Side-chain changes in a nanobody modelled against a TfoX N-terminal domain-containing protein

The target, a TfoX N-terminal domain-containing protein from Acetobacteraceae, had the sequence: MRQPDRLADLVVELLDPLGPVSARRMFGGVGLFHRGLMFGLIVRDELFLKAGAANLAAFEAAGEAAFSYETRTGTHTLRSYWRCPPDLLDDGETFRDWARKAIEAATEASRAKPKAPRRRATGP

The starting binder, a nanobody of 116 residues, had the sequence: QVQLVESGGGLVQPRGSLRLSCAASGFTSTPFMMSWYRQAPGKEREMVSTILISNGKTNYSDSVKGRFTISRDNAKNTVYLHMNSLKPEDTAVYYCNAISGDPEPWGQGTQVTVSS

Folding the sequences together gives this model.
């Protein structure tokens, strides 16, 4: 039995009050989605949440680190996903606040880039 | 900075095929993964396929398994979505996304329309 499945089930259960969260197995880990956008990753039994301008400082203040992974060319850091402090999973209200901010970060990142529809002159 | 440009969309008949491209530029490090999402009118965006850049492993949503294939060209930081056996339900704007760091880049999207 893989531990990421158990962590994914717990996370989905804890986040139910935020509306539907789905978990999808990917590459031996789990992606977490809200309204179709990924906001979380579970890799090797650790939860990582999407970070943006509004929530990054909280991860740093908690002493957590961005997700890193190894390749043939060395260690790489994914600065858009930061480890969720593990003890938050014992505090559902605080955990939901952190997850809500990760969902907000994912939503903001998904906004389409604007076309530059310049006004036109209103005419003569 | 980092840009993703989708292309290859168009109007196609049912059971037809299309190949979408996502050209990536401006990355300072190799992306962790690149994904195709789609969004039909009035629906939520959904991830239909993704690829890990380091090892080429792929993942597909159930709705496209066996019909769509994601692939990459490492030399150009380009990923493709080969879409076969297209159905009217595949009609959507298709977006490319990369997870590589800050910020998470999204492309502008390319329209795929499968006539009904």
């Amino acid at each position: 039995m893989r531990q990421p499945d158990r962590l994914a089930d717990l996370v989905v259960e804890l986040l139910d009050p935020l509306g539907p969260v789905s978990a999808r197995r990917m590459f031996g880990g789990v992606g977490l989605f809200h309204r179709g956008l990924m906001f979380g990753l579970i890799v090797r039994d650790e939860l990582f949440l999407k970070a943006g301008a509004a929530n990054l400082a909280a991860f740093e203040a908690a002493g957590e680190a961005a997700f890193s992974y190894e390749t043939r060319t060395g260690t790489h850091t994914l600065r858009s996903y930061w480890r969720c402090p593990p003890d938050l999973l014992d505090d559902g209200e605080t955990f939901r606040d952190w997850a809500r901010k990760a969902i907000e970060a994912a939503t903001e990142a998904s906004r389409a880039k604007p076309k530059a529809p310049r006004r036109r002159a209103t005419g003569p | 900075q980092v840009q993703l440009v989708e292309s290859g969309g168009g109007l196609v008949q049912p059971r037809g095929s299309l190949r979408l491209s996502c050209a990536a530029s401006g990355f300072t490090s190799t992306p962790f993964m690149m994904s195709w999402y789609r969004q039909a009118p009035g629906k939520e965006r959904e991830m239909v396929s993704t690829i890990l850049i380091s090892n080429g492993k792929t993942n597909y949503s159930d709705s496209v398994k066996g019909r769509f294939t994601i692939s990459r060209d490492n030399a150009k930081n380009t990923v493709y979505l080969h879409m076969n056996s297209l159905k009217p339900e595949d009609t959507a704007v298709y977006y490319c996304n990369a997870i590589s760091g800050d910020p998470e880049p999204w492309g502008q999207g390319t329209q795929v329309t499968v006539s009904s």

Residues are numbered sequentially along each chain, without an antibody numbering scheme. Every structure described here was modelled, and every binding outcome was predicted from those models rather than measured.

The site combined exposed strands of the target with adjoining loops and part of a helix. The binder's CDR2 gathered around the target's loop residue F27 and the preceding strand, R24 to M26. In CDR1, binder F32 lay against target F67, Y69 and L78, and binder M33 against target M38. In CDR3, binder I99 met target L78 and Y81, while E104 formed a salt bridge with target K50. The framework also took part, reaching target R24, F33, R35, L37, A109 and S110. Each round applied one or more swaps to the current lead, initially the starting design.

Round 1. T58S seemed to leave predicted affinity intact. This CDR2 threonine only grazed target F27, and serine did the same. The swap removed a methyl group while keeping the hydroxyl, so the methyl apparently contributed little. The current lead was retained.

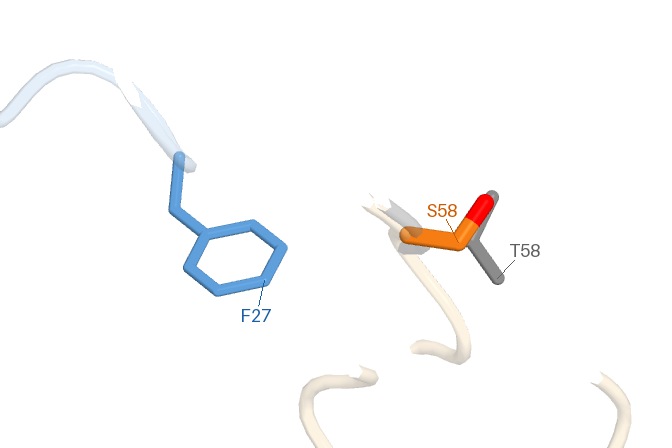
T58S beside target F27, with the old side chain in gray, the new one in orange and target residues in blue. The close-ups each come from a single predicted structure, whose polar contacts are dashed; only those that persist from model to model count as bonds in the text.

Round 2. The N59G variant was predicted to be a worse binder than the current lead. In CDR2, N59 had hydrogen-bonded to target R24 and the backbone of R25, and had rested against M26 and F27. Glycine, lacking a side chain, kept no lasting contact with the target. A new contact between binder M33 and target F27 evidently did not make up for the lost amide, and the swap was dropped.

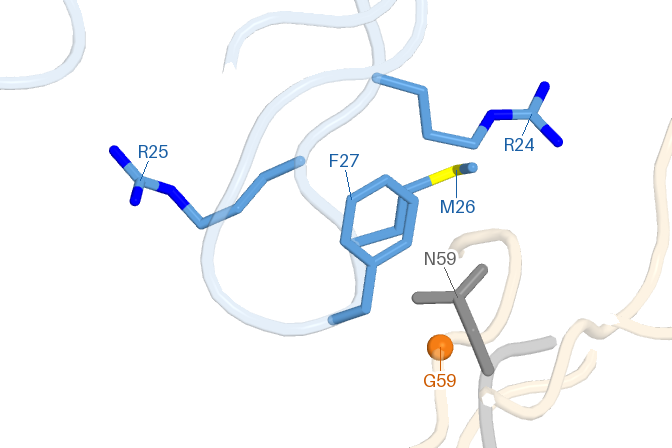
N59G with target R24, R25, M26 and F27.

Round 3. For L52W, the predicted call was much worse. The CDR2 leucine had lain against target F27, whereas the tryptophan variant could not be placed reliably on the target. The indole may have been too large for the space beside that ring, although no dependable contacts were available to confirm this. Leucine stayed.

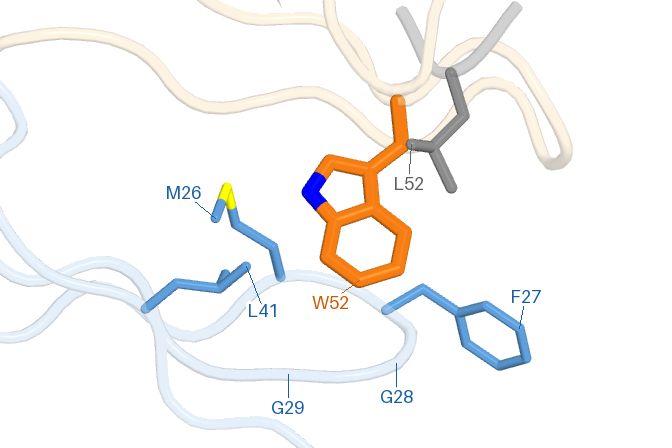
L52W with target M26, F27, G28, G29 and L41.

Round 4. T58E seemed to diminish predicted affinity sharply and was discarded. Glutamate lost the threonine's light touch on target F27, and neighbouring binder N59 lost both its hydrogen bond to target R24 and its contact with F27. Binder F32 gained target L41 and binder T50 gained target M26, suggesting a shifted fit. Since serine had been tolerated, the added length or charge probably unsettled this part of CDR2.

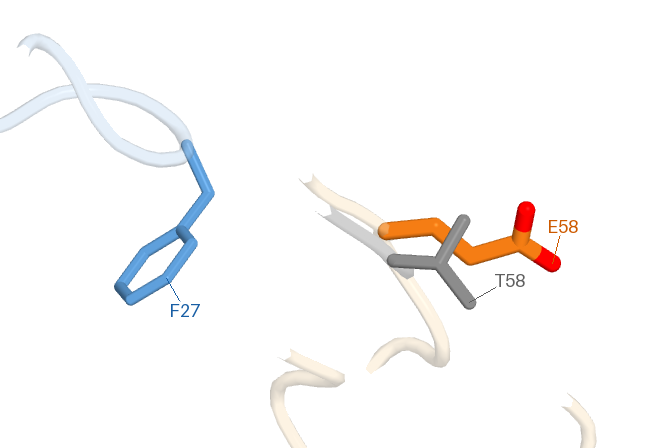
T58E beside target F27.

Round 5. The I51N variant was modelled as a far worse binder than the current lead. I51, in CDR2, had only brushed target F27, yet asparagine left the complex without a trustworthy arrangement. So small a contact did not explain the loss. This position commonly faces a nanobody's core, where a polar amide could weaken the support for CDR2. Isoleucine was kept.

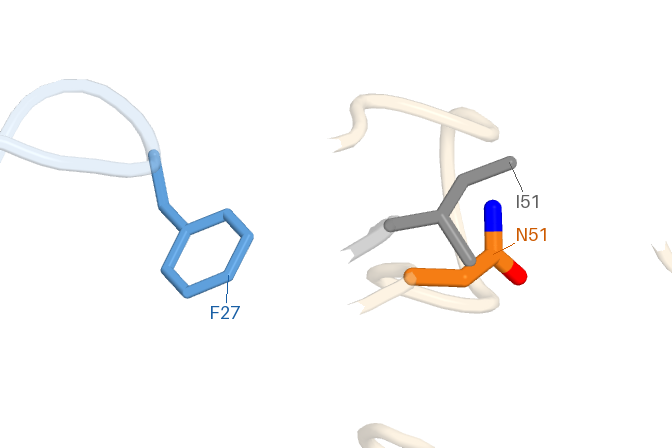
I51N near target F27.

Round 6. For M33L, the prediction was much worse, and the swap was set aside. The CDR1 methionine had reached target M38, but leucine settled against M26 and F27 instead. Binder F32 lost target L78, binder T50 lost target F27, and binder N59 lost its hydrogen bond to target R24, although the backbone of binder G101 gained one to target R79. Hydrophobicity alone seemed insufficient here, perhaps because the shorter, branched leucine could not follow methionine's path.

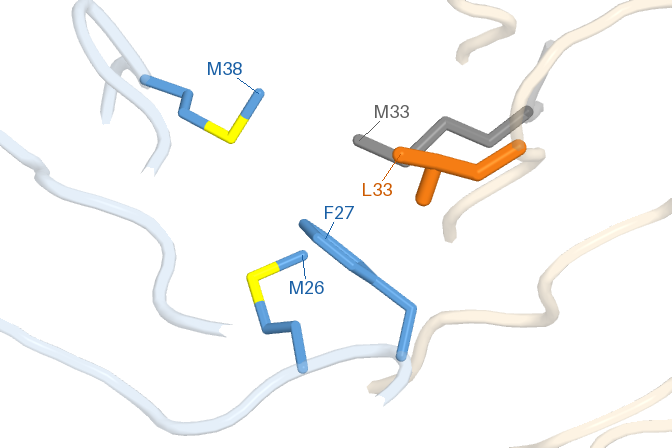
M33L with target M26, F27 and M38.

Round 7. T30P seemed to enhance predicted affinity, and this variant became the current lead. The CDR1 threonine had skimmed target Y69, and proline skimmed both Y69 and H76. These faint contacts hardly accounted for the gain. Proline restricts the backbone and may have favoured a loop shape suited to the target.

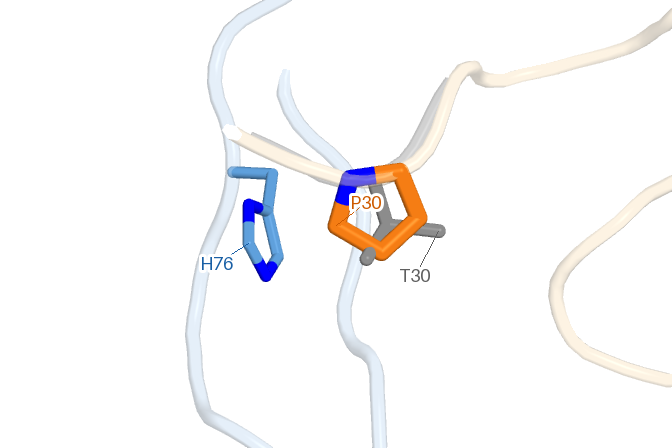
T30P near target H76.

Round 8. The L52F variant was expected to bind far less well than the current lead and was not kept. Phenylalanine preserved the leucine's contact with target F27 and added M26, which binder M33 also reached. However, binder T50 and N59 both lost F27. As tryptophan had also suggested, an aromatic ring here seemed too bulky to share F27 with the rest of CDR2.

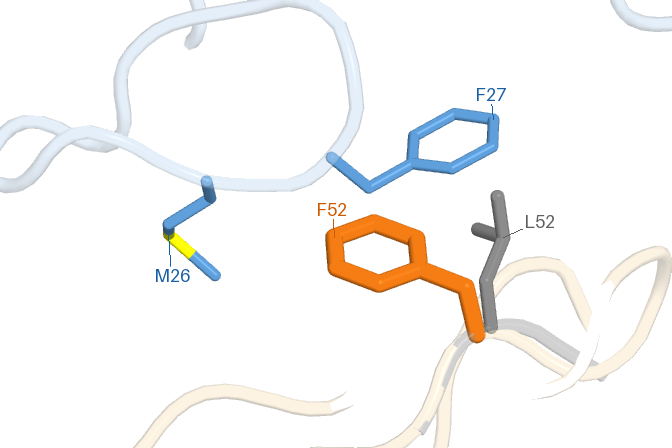
L52F with target M26 and F27.

Round 9. For T50S, the predicted call was no real difference. The CDR2 threonine had sat firmly against target F27, while serine only approached M26 and F27. Binder M33 gained target M26, and binder M47 no longer leaned on target R24. A small hydroxyl-bearing side chain appeared sufficient despite the looser fit, but threonine remained in the current lead.

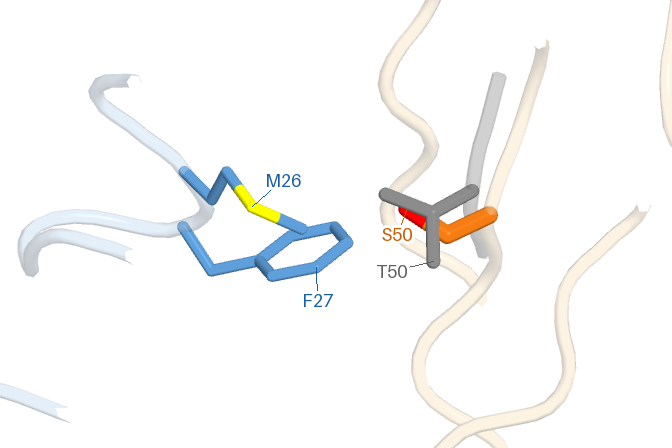
T50S with target M26 and F27.

Round 10. L52I seemed to lower predicted affinity and was rejected. Isoleucine still met target F27, but binder N59 lost its own contact with that ring. Isoleucine matches leucine in size and branches closer to the backbone, so shape apparently mattered as well as bulk. Its penalty was milder than those of the aromatic replacements.

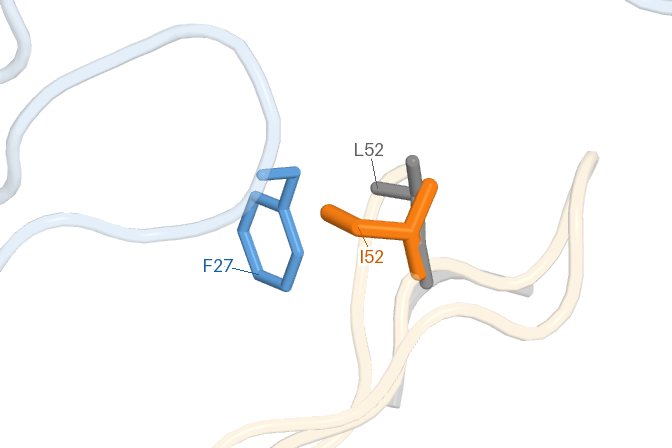
L52I beside target F27.

Round 11. The F32S+T50R variant was predicted to be a much worse binder than the current lead. Binder F32 had covered target F67, Y69 and L78, and binder T50 had adjoined target F27; after the swaps, no reliable complex emerged. Serine removed a large nonpolar surface, while arginine brought length and charge to a closely fitted position. Either or both could have been responsible, and neither was carried forward.

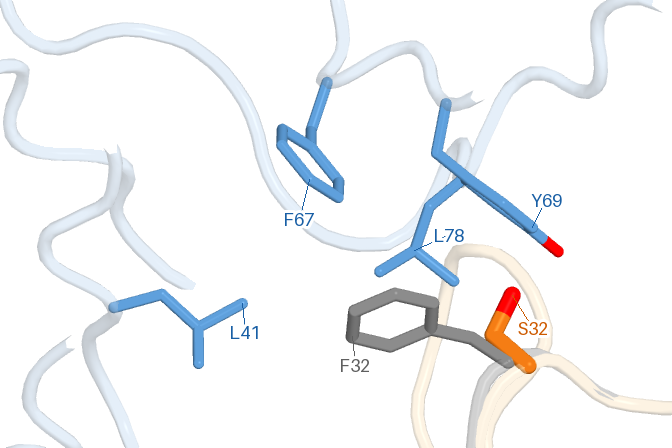
F32S, laid onto the earlier design's pose, with target L41, F67, Y69 and L78.

Round 12. For F32M+S54L, the prediction was worse. Methionine in CDR1 retained the phenylalanine's contacts with target F67, Y69 and L78, and leucine in CDR2 pressed more closely on target T71 than serine had. Binder M33 gained target M26, while binder N59 lost it. A flexible chain may have suited the aromatic patch less well than a ring, or leucine may have displaced CDR2. The effects could not be separated, and both swaps were dropped.

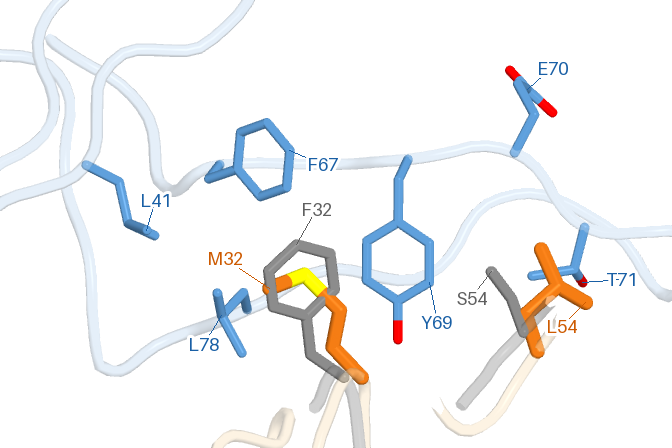
F32M+S54L with target L41, F67, Y69, E70, T71 and L78.

Round 13. T50N seemed to reduce predicted affinity greatly. Asparagine gave up target F27 and only grazed M26. The hydrogen bonds to target R24 from binder N59 and the backbone of binder M47 disappeared, as did the contact of binder F32 with target L78. Binder P30 moved against target T71 and H76, and binder M33 against target M26. Given the tolerance for serine, the larger, more polar amide probably fitted poorly beside F27. The current lead stood.

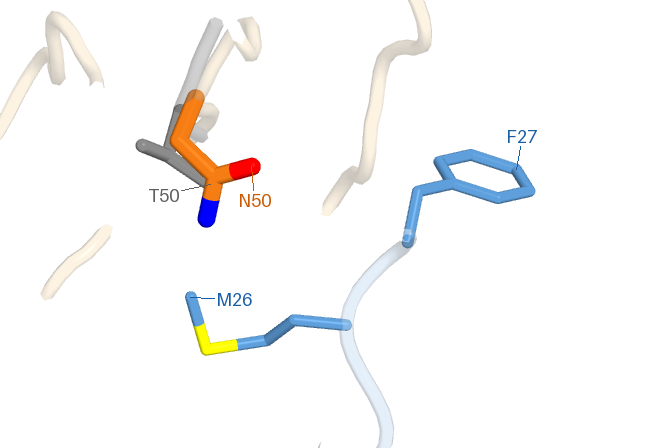
T50N with target M26 and F27.

Round 14. The M33Q variant was computed to be a far worse binder than the current lead and was discarded. Glutamine made only glancing contact with target M26 and M38, while binder T50 lost target F27 and binder N59 lost target M26. Gains elsewhere did not compensate: binder P30 met target H76, binder Q108 met target P114, and the backbone of binder F32 hydrogen-bonded to target Y69. Glutamine resembles methionine in length, so this result and M33L together suggested a need for both reach and nonpolar character.

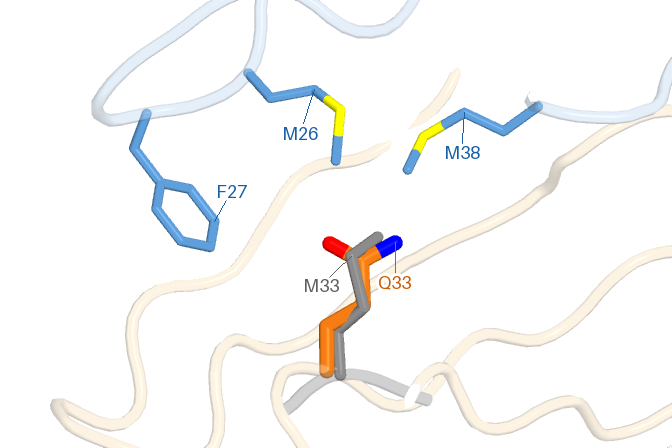
M33Q with target M26, F27 and M38.

Round 15. For T50D, the predicted call was much worse, and threonine stayed. Aspartate had only marginal contact with target M26 and F27. Binder M33 exchanged target M38 for M26, binder F32 lost target L78, and binder M47 lost its backbone hydrogen bond to target R24. A carboxylate is costly to shield from water beside nonpolar residues, and the similar result with asparagine implied that shape or polarity mattered even without charge.

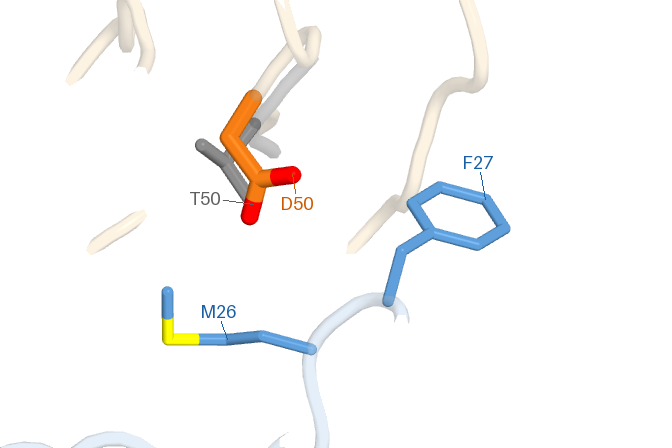
T50D with target M26 and F27.

Round 16. D102Y seemed to enhance predicted affinity and joined T30P in the current lead. The CDR3 aspartate had lightly touched target R79 and S80, whereas tyrosine lay against target G52. Glycine leaves the backbone exposed, which may have offered a flat surface for the ring. Removing a charge that had formed no salt bridge with the target could also have helped.

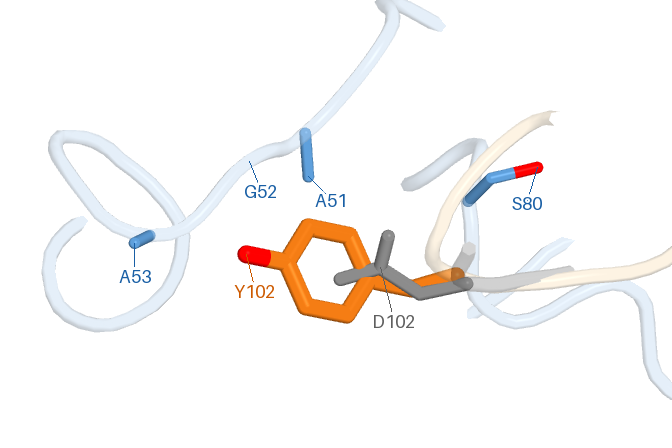
D102Y with target A51, G52, A53 and S80.

Round 17. The I99L+E104D variant was predicted to bind better than the current lead, and both CDR3 swaps were kept. Leucine retained the isoleucine's contacts with target L78 and Y81. The shorter aspartate preserved the salt bridge to target K50 and added a hydrogen bond to target S80, while the binder's framework Y37 came against target L37. CDR3 may have seated more closely, but neither swap was tested alone, so the gain belonged to the pair.

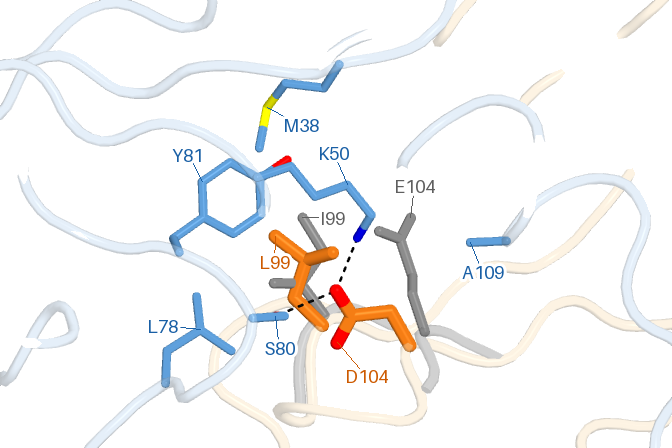
I99L+E104D with target M38, K50, L78, S80, Y81 and A109.

The best design overall carried T30P+I99L+D102Y+E104D and was predicted to bind far better than the start. Its interface was modelled with confidence, although P30 and Y102 were not among its main contacts, leaving the reasons for their benefit uncertain.

Its sequence was: QVQLVESGGGLVQPRGSLRLSCAASGFTSPPFMMSWYRQAPGKEREMVSTILISNGKTNYSDSVKGRFTISRDNAKNTVYLHMNSLKPEDTAVYYCNALSGYPDPWGQGTQVTVSS

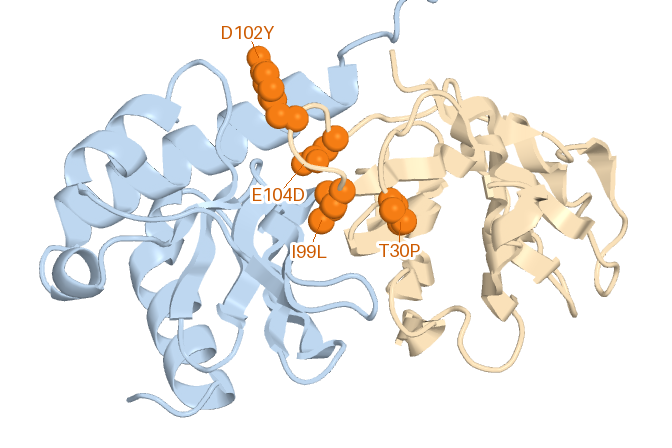
The final complex, with the target in pale blue, the binder in pale orange and the side chains that differ from the start as orange spheres.

Taken together, the predictions favoured a binder that surrounded target F27 with precisely sized side chains: threonine or serine at 50, leucine at 52, and asparagine at 59, which also hydrogen-bonded to target R24 and R25. Beside them, isoleucine was preferred at 51, and a small uncharged residue at 58. In CDR1, the models favoured methionine at 33 against target M38 and proline at 30; phenylalanine at 32 covered target F67, Y69 and L78, though it was never replaced alone. In CDR3, they favoured tyrosine at 102, and leucine at 99 against target L78 and Y81 combined with aspartate at 104 facing target K50 and S80. The binder's framework residues Y37, R45 and W106 around target L37, E44 at target R35, and M47 at target R24 and F33 completed the interface but were not varied. The predictions argued against aromatic or beta-branched residues at binder position 52, asparagine or aspartate at 50, asparagine at 51, glutamate at 58, glycine at 59, and leucine or glutamine at 33. New contacts were generally of little predicted value when they came at the expense of the existing fit around target R24 to F27.